Interviewer: A tyrosine on a short helix, flanked by two valines, marks this site on a LytTr DNA-binding domain-containing protein from Bacteroidota. The binder is a nanobody, and both chains are numbered sequentially.

The target is: MTHIRLPGYESPVLINSILWMEGEANYTRIHHVDGCVSLVTKPLNYFTSFAGLVRVHRSAIVNSVYVHRLAYTKGRWGWVYLVNGKVVAVSRTYLPLLISLFPHGPIEEAM

The starting nanobody is: EVQLVESGGGLVQAGGSLRLSCVASGIILNGGTNAWYRQPPGNERDWVATIATGTLFYADSVKGRFTVSRDNAKNTLYLQMNSLEPEDTATYYCWDNKRRIWGQGTLVTVSS

How do they meet?

Designer: Every structure and binding outcome here is a computed prediction, with no assay behind it. That tyrosine, target Y66, touches the nanobody's A52 and F57 in CDR2, and F57 also reaches target V33 and V83. Binder T33 and N97 lie against target V65, T50 against V83, and R100 against L101. From the framework, W47 meets target H68 and V83, while Y37 hydrogen-bonds to the H68 backbone.

Interviewer: Take that as the working design. Do W95->I and N97->H, both in CDR3, make it bind better?

Designer: No, it is predicted to bind worse. Position 95 has no steady target contact either way, and H97 touches target V65 as N97 does. But the pose shifts, Y37 loses its bond to target H68, and F57 leaves Y66. I can't divide the blame between the swaps.

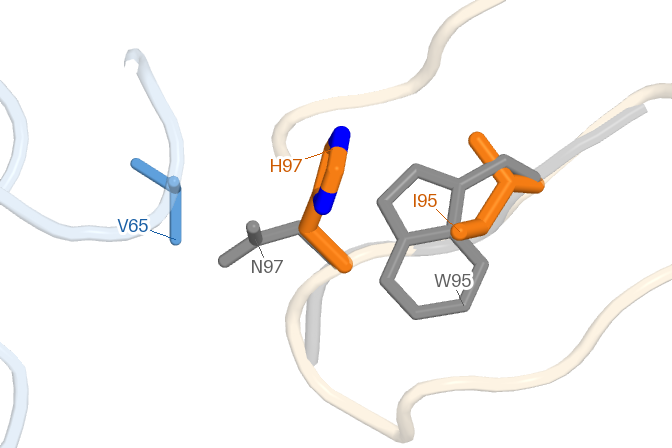
W95->I and N97->H near target V65, with the old binder laid onto the new pose, old side chains gray, new ones orange and target residues blue. These views use one predicted model apiece and draw its polar contacts as dashes; some don't hold up in repeat predictions, and the text doesn't count them.

Interviewer: Evaluate F57->M in CDR2: better binder, worse or equivalent?

Designer: A far worse binder, by prediction. F57 spans target V33, Y66 and V83, and with methionine there is no reliable docking. A flat, rigid ring probably fits that hydrophobic patch in a way a flexible chain cannot.

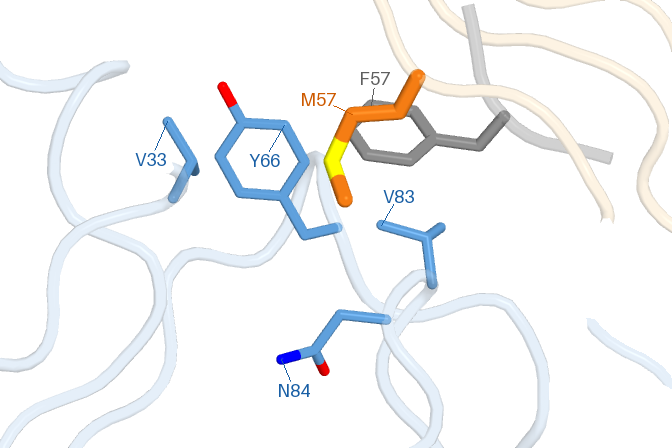
F57->M beside target V33, Y66, V83 and N84.

Interviewer: Does W95->N alone strengthen or weaken the complex?

Designer: It weakens the modelled complex. Neither residue touches the target steadily, yet binder Y37 again loses its bond to the target's H68 backbone. The bulky tryptophan may support neighbouring binder residues, which would also fit the variant with isoleucine there.

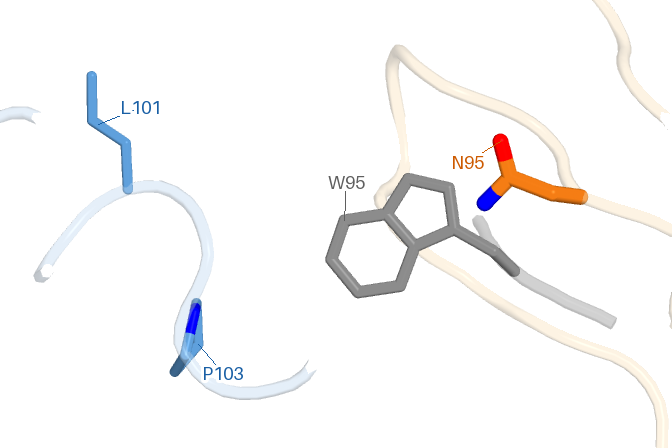
W95->N near target L101 and P103.

Interviewer: How do T50->D and F57->Y, both in CDR2, affect how favourable binding is?

Designer: Predicted favourability drops steeply, and no trustworthy pose emerges. Both original residues touch target V83. The swaps bring a charge and a hydroxyl toward that nonpolar surface, and either could be costly to bury.

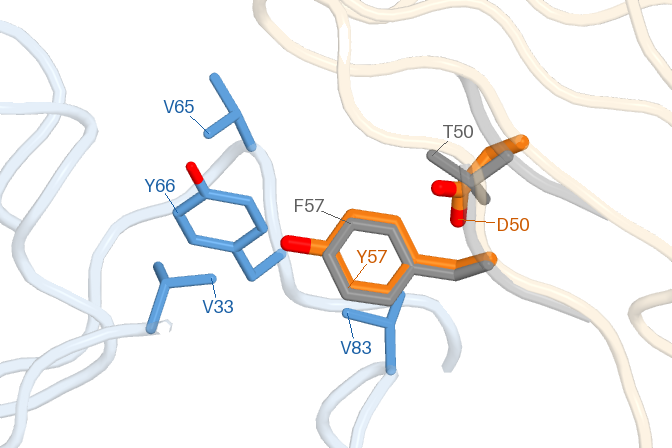
T50->D and F57->Y laid onto the earlier pose, with target V33, V65, Y66 and V83.

Interviewer: Does N97->R improve binding?

Designer: No, computed binding is worse. Arginine keeps the contact with target V65 and adds hydrogen bonds to S64, including its backbone, but the pose shifts. Perhaps fitting the long side chain costs more than those bonds return.

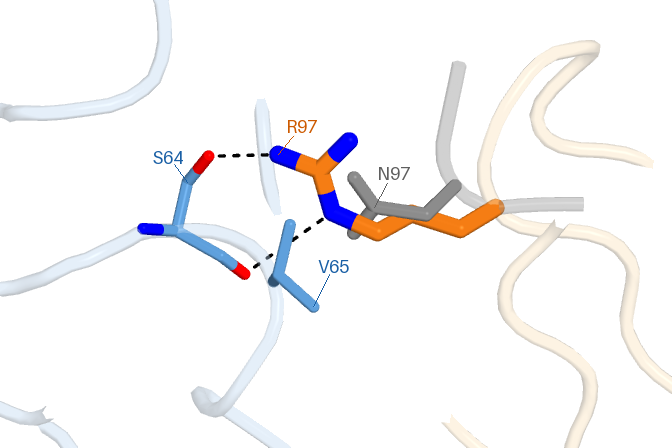
N97->R with target S64 and V65.

Interviewer: Where does A52->V in CDR2 land: better, worse or equivalent?

Designer: Better, in the prediction. Alanine touches only target Y66, whereas valine reaches both V65 and Y66. Its two extra methyl groups plausibly fill space against the helix without introducing anything polar. This variant becomes the working design.

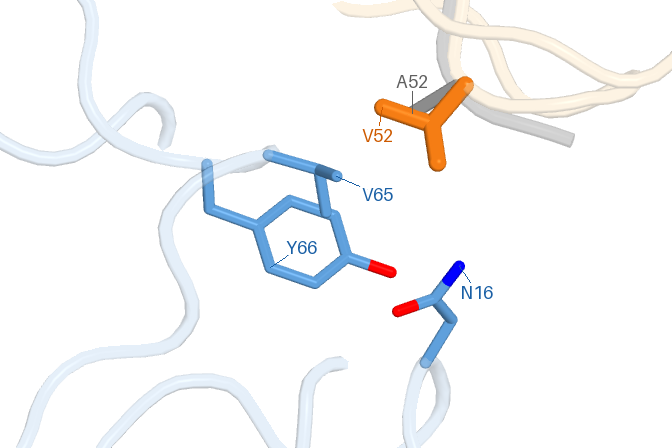
A52->V with target N16, V65 and Y66.

Interviewer: Do T33->I in CDR1 and V52->D strengthen that complex or weaken it?

Designer: They are predicted to weaken it greatly, leaving no dependable pose. Binder T33 touches target V65, and V52 touches V65 and Y66. I suspect the charge against that hydrophobic pair, though isoleucine could also crowd it.

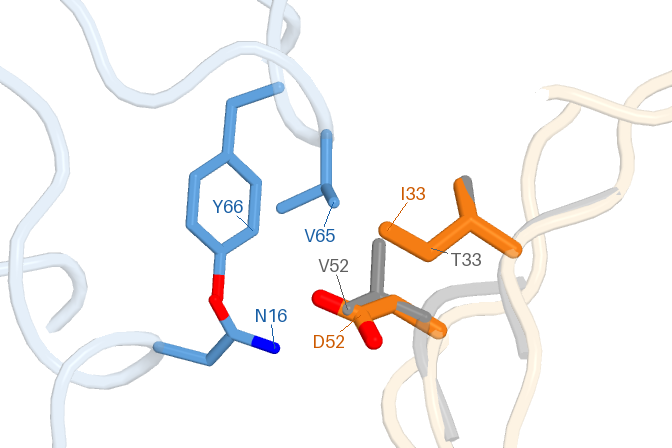
T33->I and V52->D laid onto the earlier pose, with target N16, V65 and Y66.

Interviewer: What happens to the favourability of binding with F57->M plus R100->V in CDR3?

Designer: It falls a long way in the model, and the docking is uncertain. In the working design, R100 rests against target L101 and hydrogen-bonds to its backbone, which a valine side chain cannot do. But F57->M does comparable harm alone, so this says little about position 100.

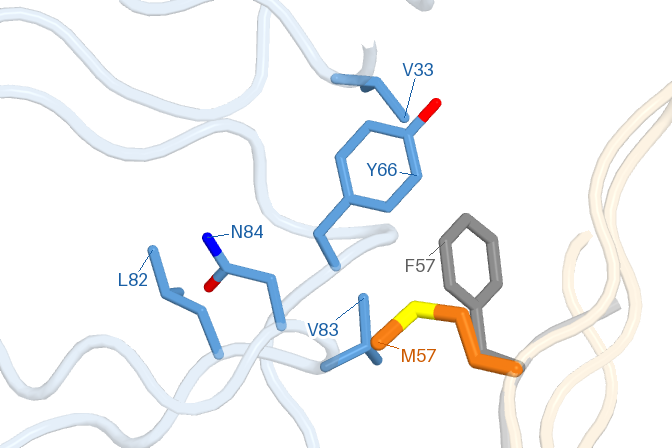
F57->M laid onto the earlier pose, with target V33, Y66, L82, V83 and N84.

Interviewer: Does F57->Y by itself give tighter binding?

Designer: No, predicted binding is far worse, with no convincing placement on the target. Tyrosine keeps the ring and adds only a hydroxyl. The patch formed by target V33, Y66 and V83 may lack room for that group, or a partner for it.

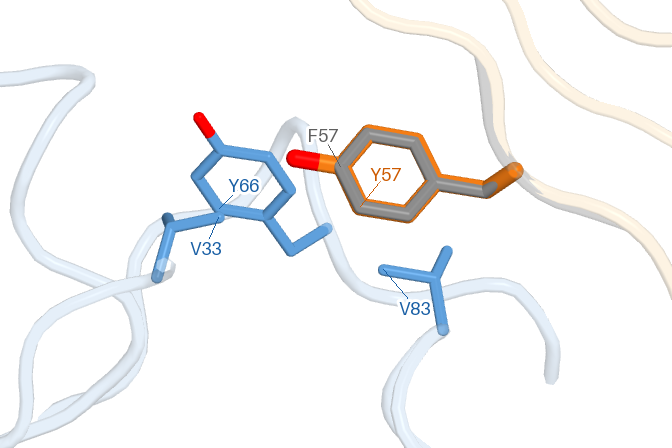
F57->Y laid onto the earlier pose, with target V33, Y66 and V83.

Interviewer: How would you rate T50->F?

Designer: About equivalent, as computed. In the working design, threonine only grazes target V65 and V83, while phenylalanine lies against V67, H68 and V83. The contacts don't explain why that broader reach brings no gain. T50 stays.

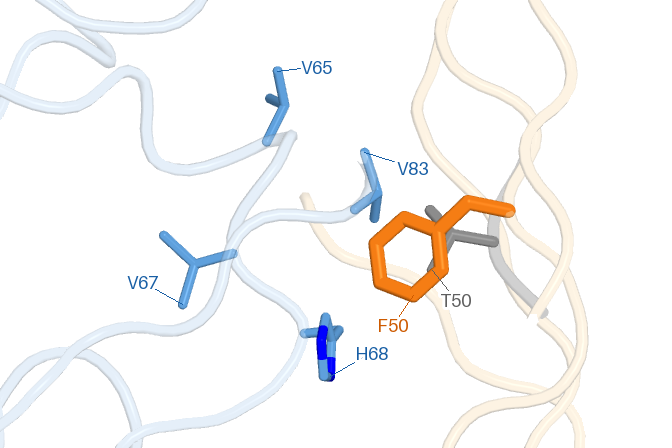
T50->F with target V65, V67, H68 and V83.

Interviewer: Does R100->Q strengthen or weaken the complex?

Designer: Neither, the model suggests. The pose shifts, and glutamine trades arginine's hold on target L101 for contacts with F102 and H104. Binder W95, which touches target P103 in the working design, moves to H104 and G105, and Y37 gains P106. This target loop seems to accept different arrangements. R100 stays.

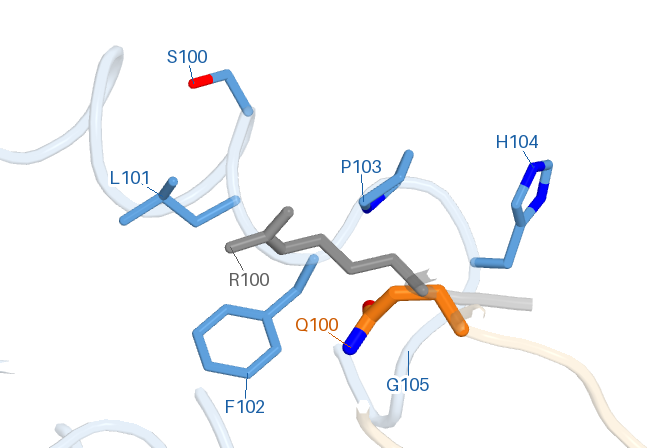
R100->Q with the target stretch from S100 to G105.

Interviewer: How is the favourability of binding affected by T33->I together with F57->M?

Designer: It is expected to go down sharply, and the binder finds no credible pose. The swaps alter the contact with target V65 and remove the ring from V33, Y66 and V83. Losing the ring could account for it all, so isoleucine's effect remains unknown.

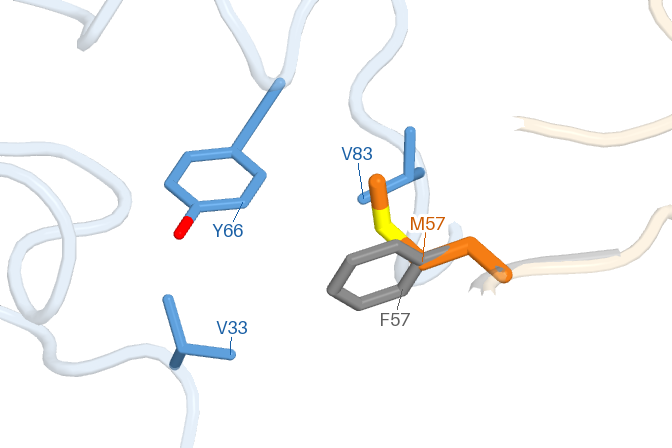
F57->M laid onto the earlier pose, with target V33, Y66 and V83.

Interviewer: Do G31->D and T33->G, both in CDR1, make it bind better?

Designer: Yes, predicted binding goes up. Position 31 has no steady target contact before or after, and G33 only brushes target V65, where threonine rests against it. Meanwhile binder N97 gains a hydrogen bond to target S64. The loop may settle differently and let that bond form, but neither swap can be credited alone. Both join V52 in the working design.

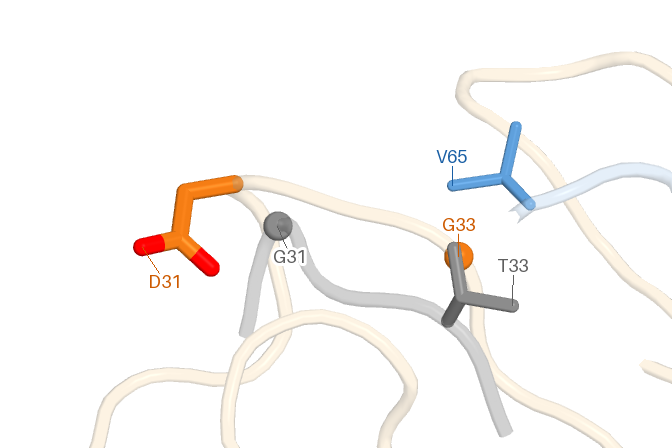
G31->D and T33->G near target V65.

Interviewer: Evaluate G33->L with V52->H.

Designer: A much worse binder in the prediction, with no pose to rely on. G33 sits at the edge of target V65, and V52 now touches N16 as well as V65 and Y66. Both replacements are larger and histidine is polar, so crowding at the helix is one possible cause.

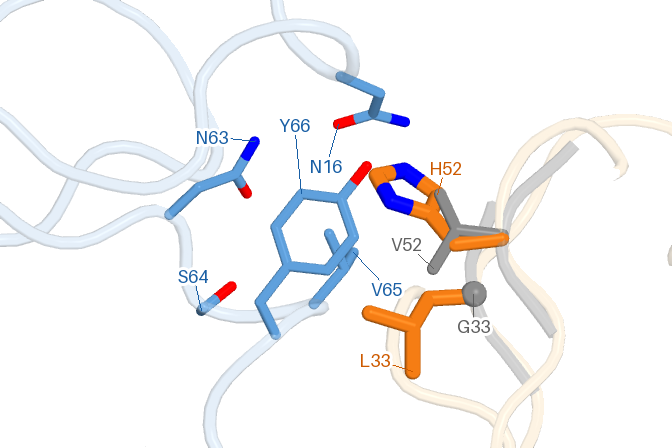
G33->L and V52->H laid onto the earlier pose, with target N16 and N63 through Y66.

Interviewer: Is the complex stronger or weaker with V52->M and F57->M?

Designer: Much weaker, as modelled, and its geometry is uncertain. V52 and F57 share target Y66, with F57 also on V83, and both become flexible chains. Since F57->M is so damaging alone, methionine at 52 can't be judged separately.

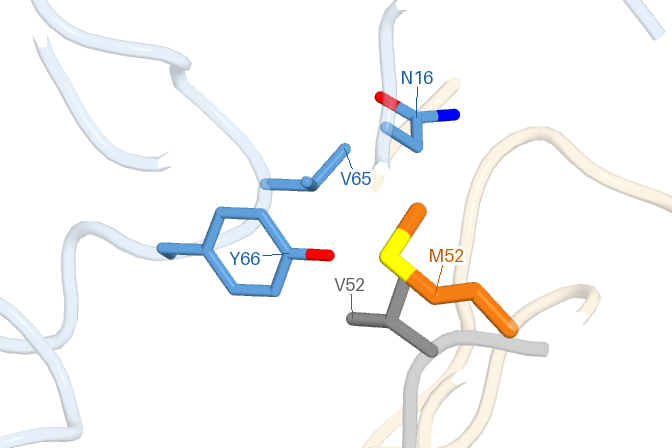
V52->M with target N16, V65 and Y66.

Interviewer: What do V52->I and N97->Q do to the favourability of binding?

Designer: It goes down in the prediction. Isoleucine keeps target V65 and Y66 but loses N16. Glutamine still touches V65 and hydrogen-bonds to its backbone, replacing asparagine's bond to S64. Each side chain grows by one carbon and the pose shifts, which suggests a close fit at one or both positions.

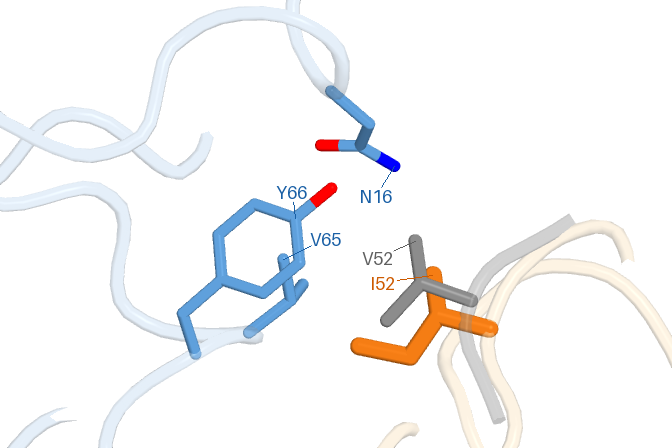
V52->I with target N16, V65 and Y66.

Interviewer: Does G33->S help it bind?

Designer: No, computed binding stays about the same. Serine makes fuller contact with target V65 than glycine and hydrogen-bonds to its backbone, but binder N97 loses its bond to target S64. One bond appears to offset the other. G33 stays.

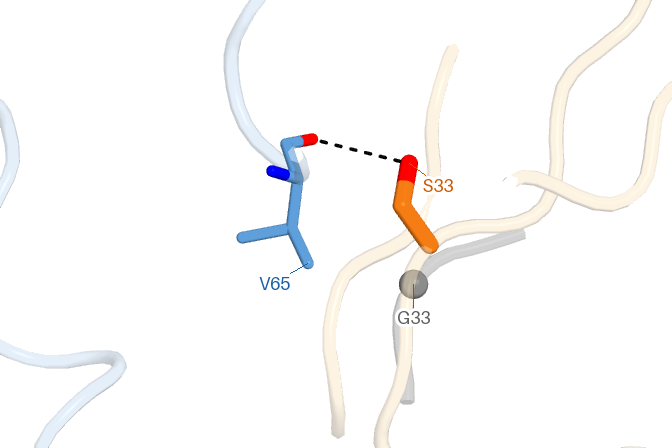
G33->S beside target V65.

Interviewer: And T50->W: better, worse or equivalent?

Designer: Far worse, by prediction. Tryptophan adds target V65 and H68 to threonine's contact with V83. Binder W47 gains a hydrogen bond to target H68, and the D31 backbone gains one to N16. However, binder N97 loses both S64 and V65. Phenylalanine is tolerated here in an earlier design, so the larger double ring may be what pries N97 away.

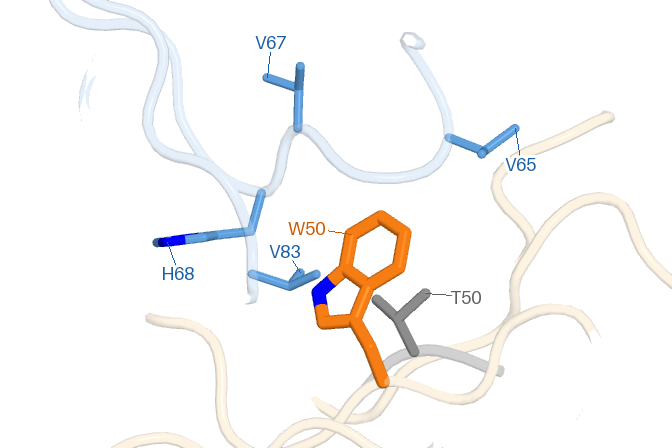
T50->W with target V65, V67, H68 and V83.

Interviewer: Do T50->V and V52->F strengthen or weaken the complex?

Designer: They weaken it severely in the model, and no reliable pose remains. T50 touches target V83, while V52 fits against N16, V65 and Y66. Valine is close to threonine in size, so the bulky ring at 52 is the likelier culprit, though neither swap is isolated.

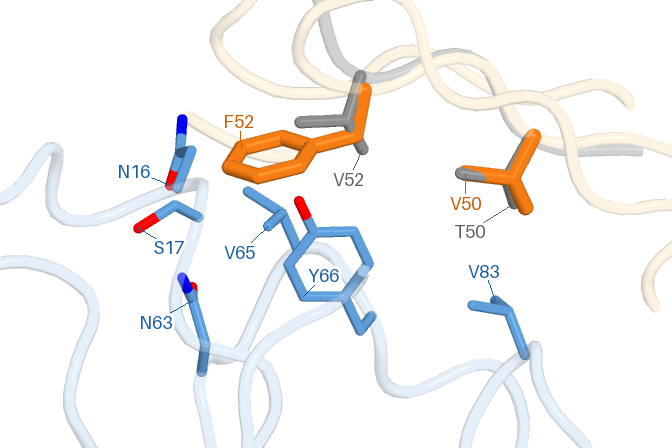
T50->V and V52->F laid onto the earlier pose, with target residues including N16, V65, Y66 and V83.

Interviewer: Which design comes out best overall?

Designer: The one carrying G31->D, T33->G and A52->V. It is predicted to bind far better than the start, with a confidently modelled interface.

Its sequence is: EVQLVESGGGLVQAGGSLRLSCVASGIILNDGGNAWYRQPPGNERDWVATIVTGTLFYADSVKGRFTVSRDNAKNTLYLQMNSLEPEDTATYYCWDNKRRIWGQGTLVTVSS

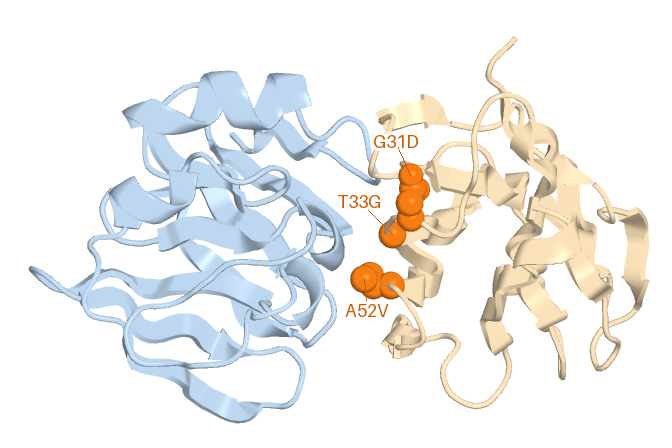
The whole final complex, with the target pale blue, the binder pale orange and side chains that differ from the start as orange spheres.

Interviewer: So what does this target want from a binder?

Designer: The predictions favor a close hydrophobic fit around target V65, Y66 and V83. That means phenylalanine at binder position 57 and compact valine at 52. They also favor a small residue at 33, glycine or serine, in a loop carrying D31, and asparagine at 97, bonding to target S64.

Around that centre, binder Y37 bonds to the target's H68 backbone, and W47 covers H68 and V83. Along the target's terminal loop, binder R100 holds L101, W95 and W102 meet P103, with W102 bonding to its backbone, and E44 touches P106. There is some freedom, since glutamine at 100 and phenylalanine at 50 each leave predicted binding about level.

The predictions argue against methionine or tyrosine at 57, tryptophan at 50, arginine at 97 and asparagine at 95. Larger or charged residues at 52 and bulky ones at 33 also fare poorly, though only ever alongside another swap. Above all, they disfavor extra contacts that come at the cost of the fit around the target's helix.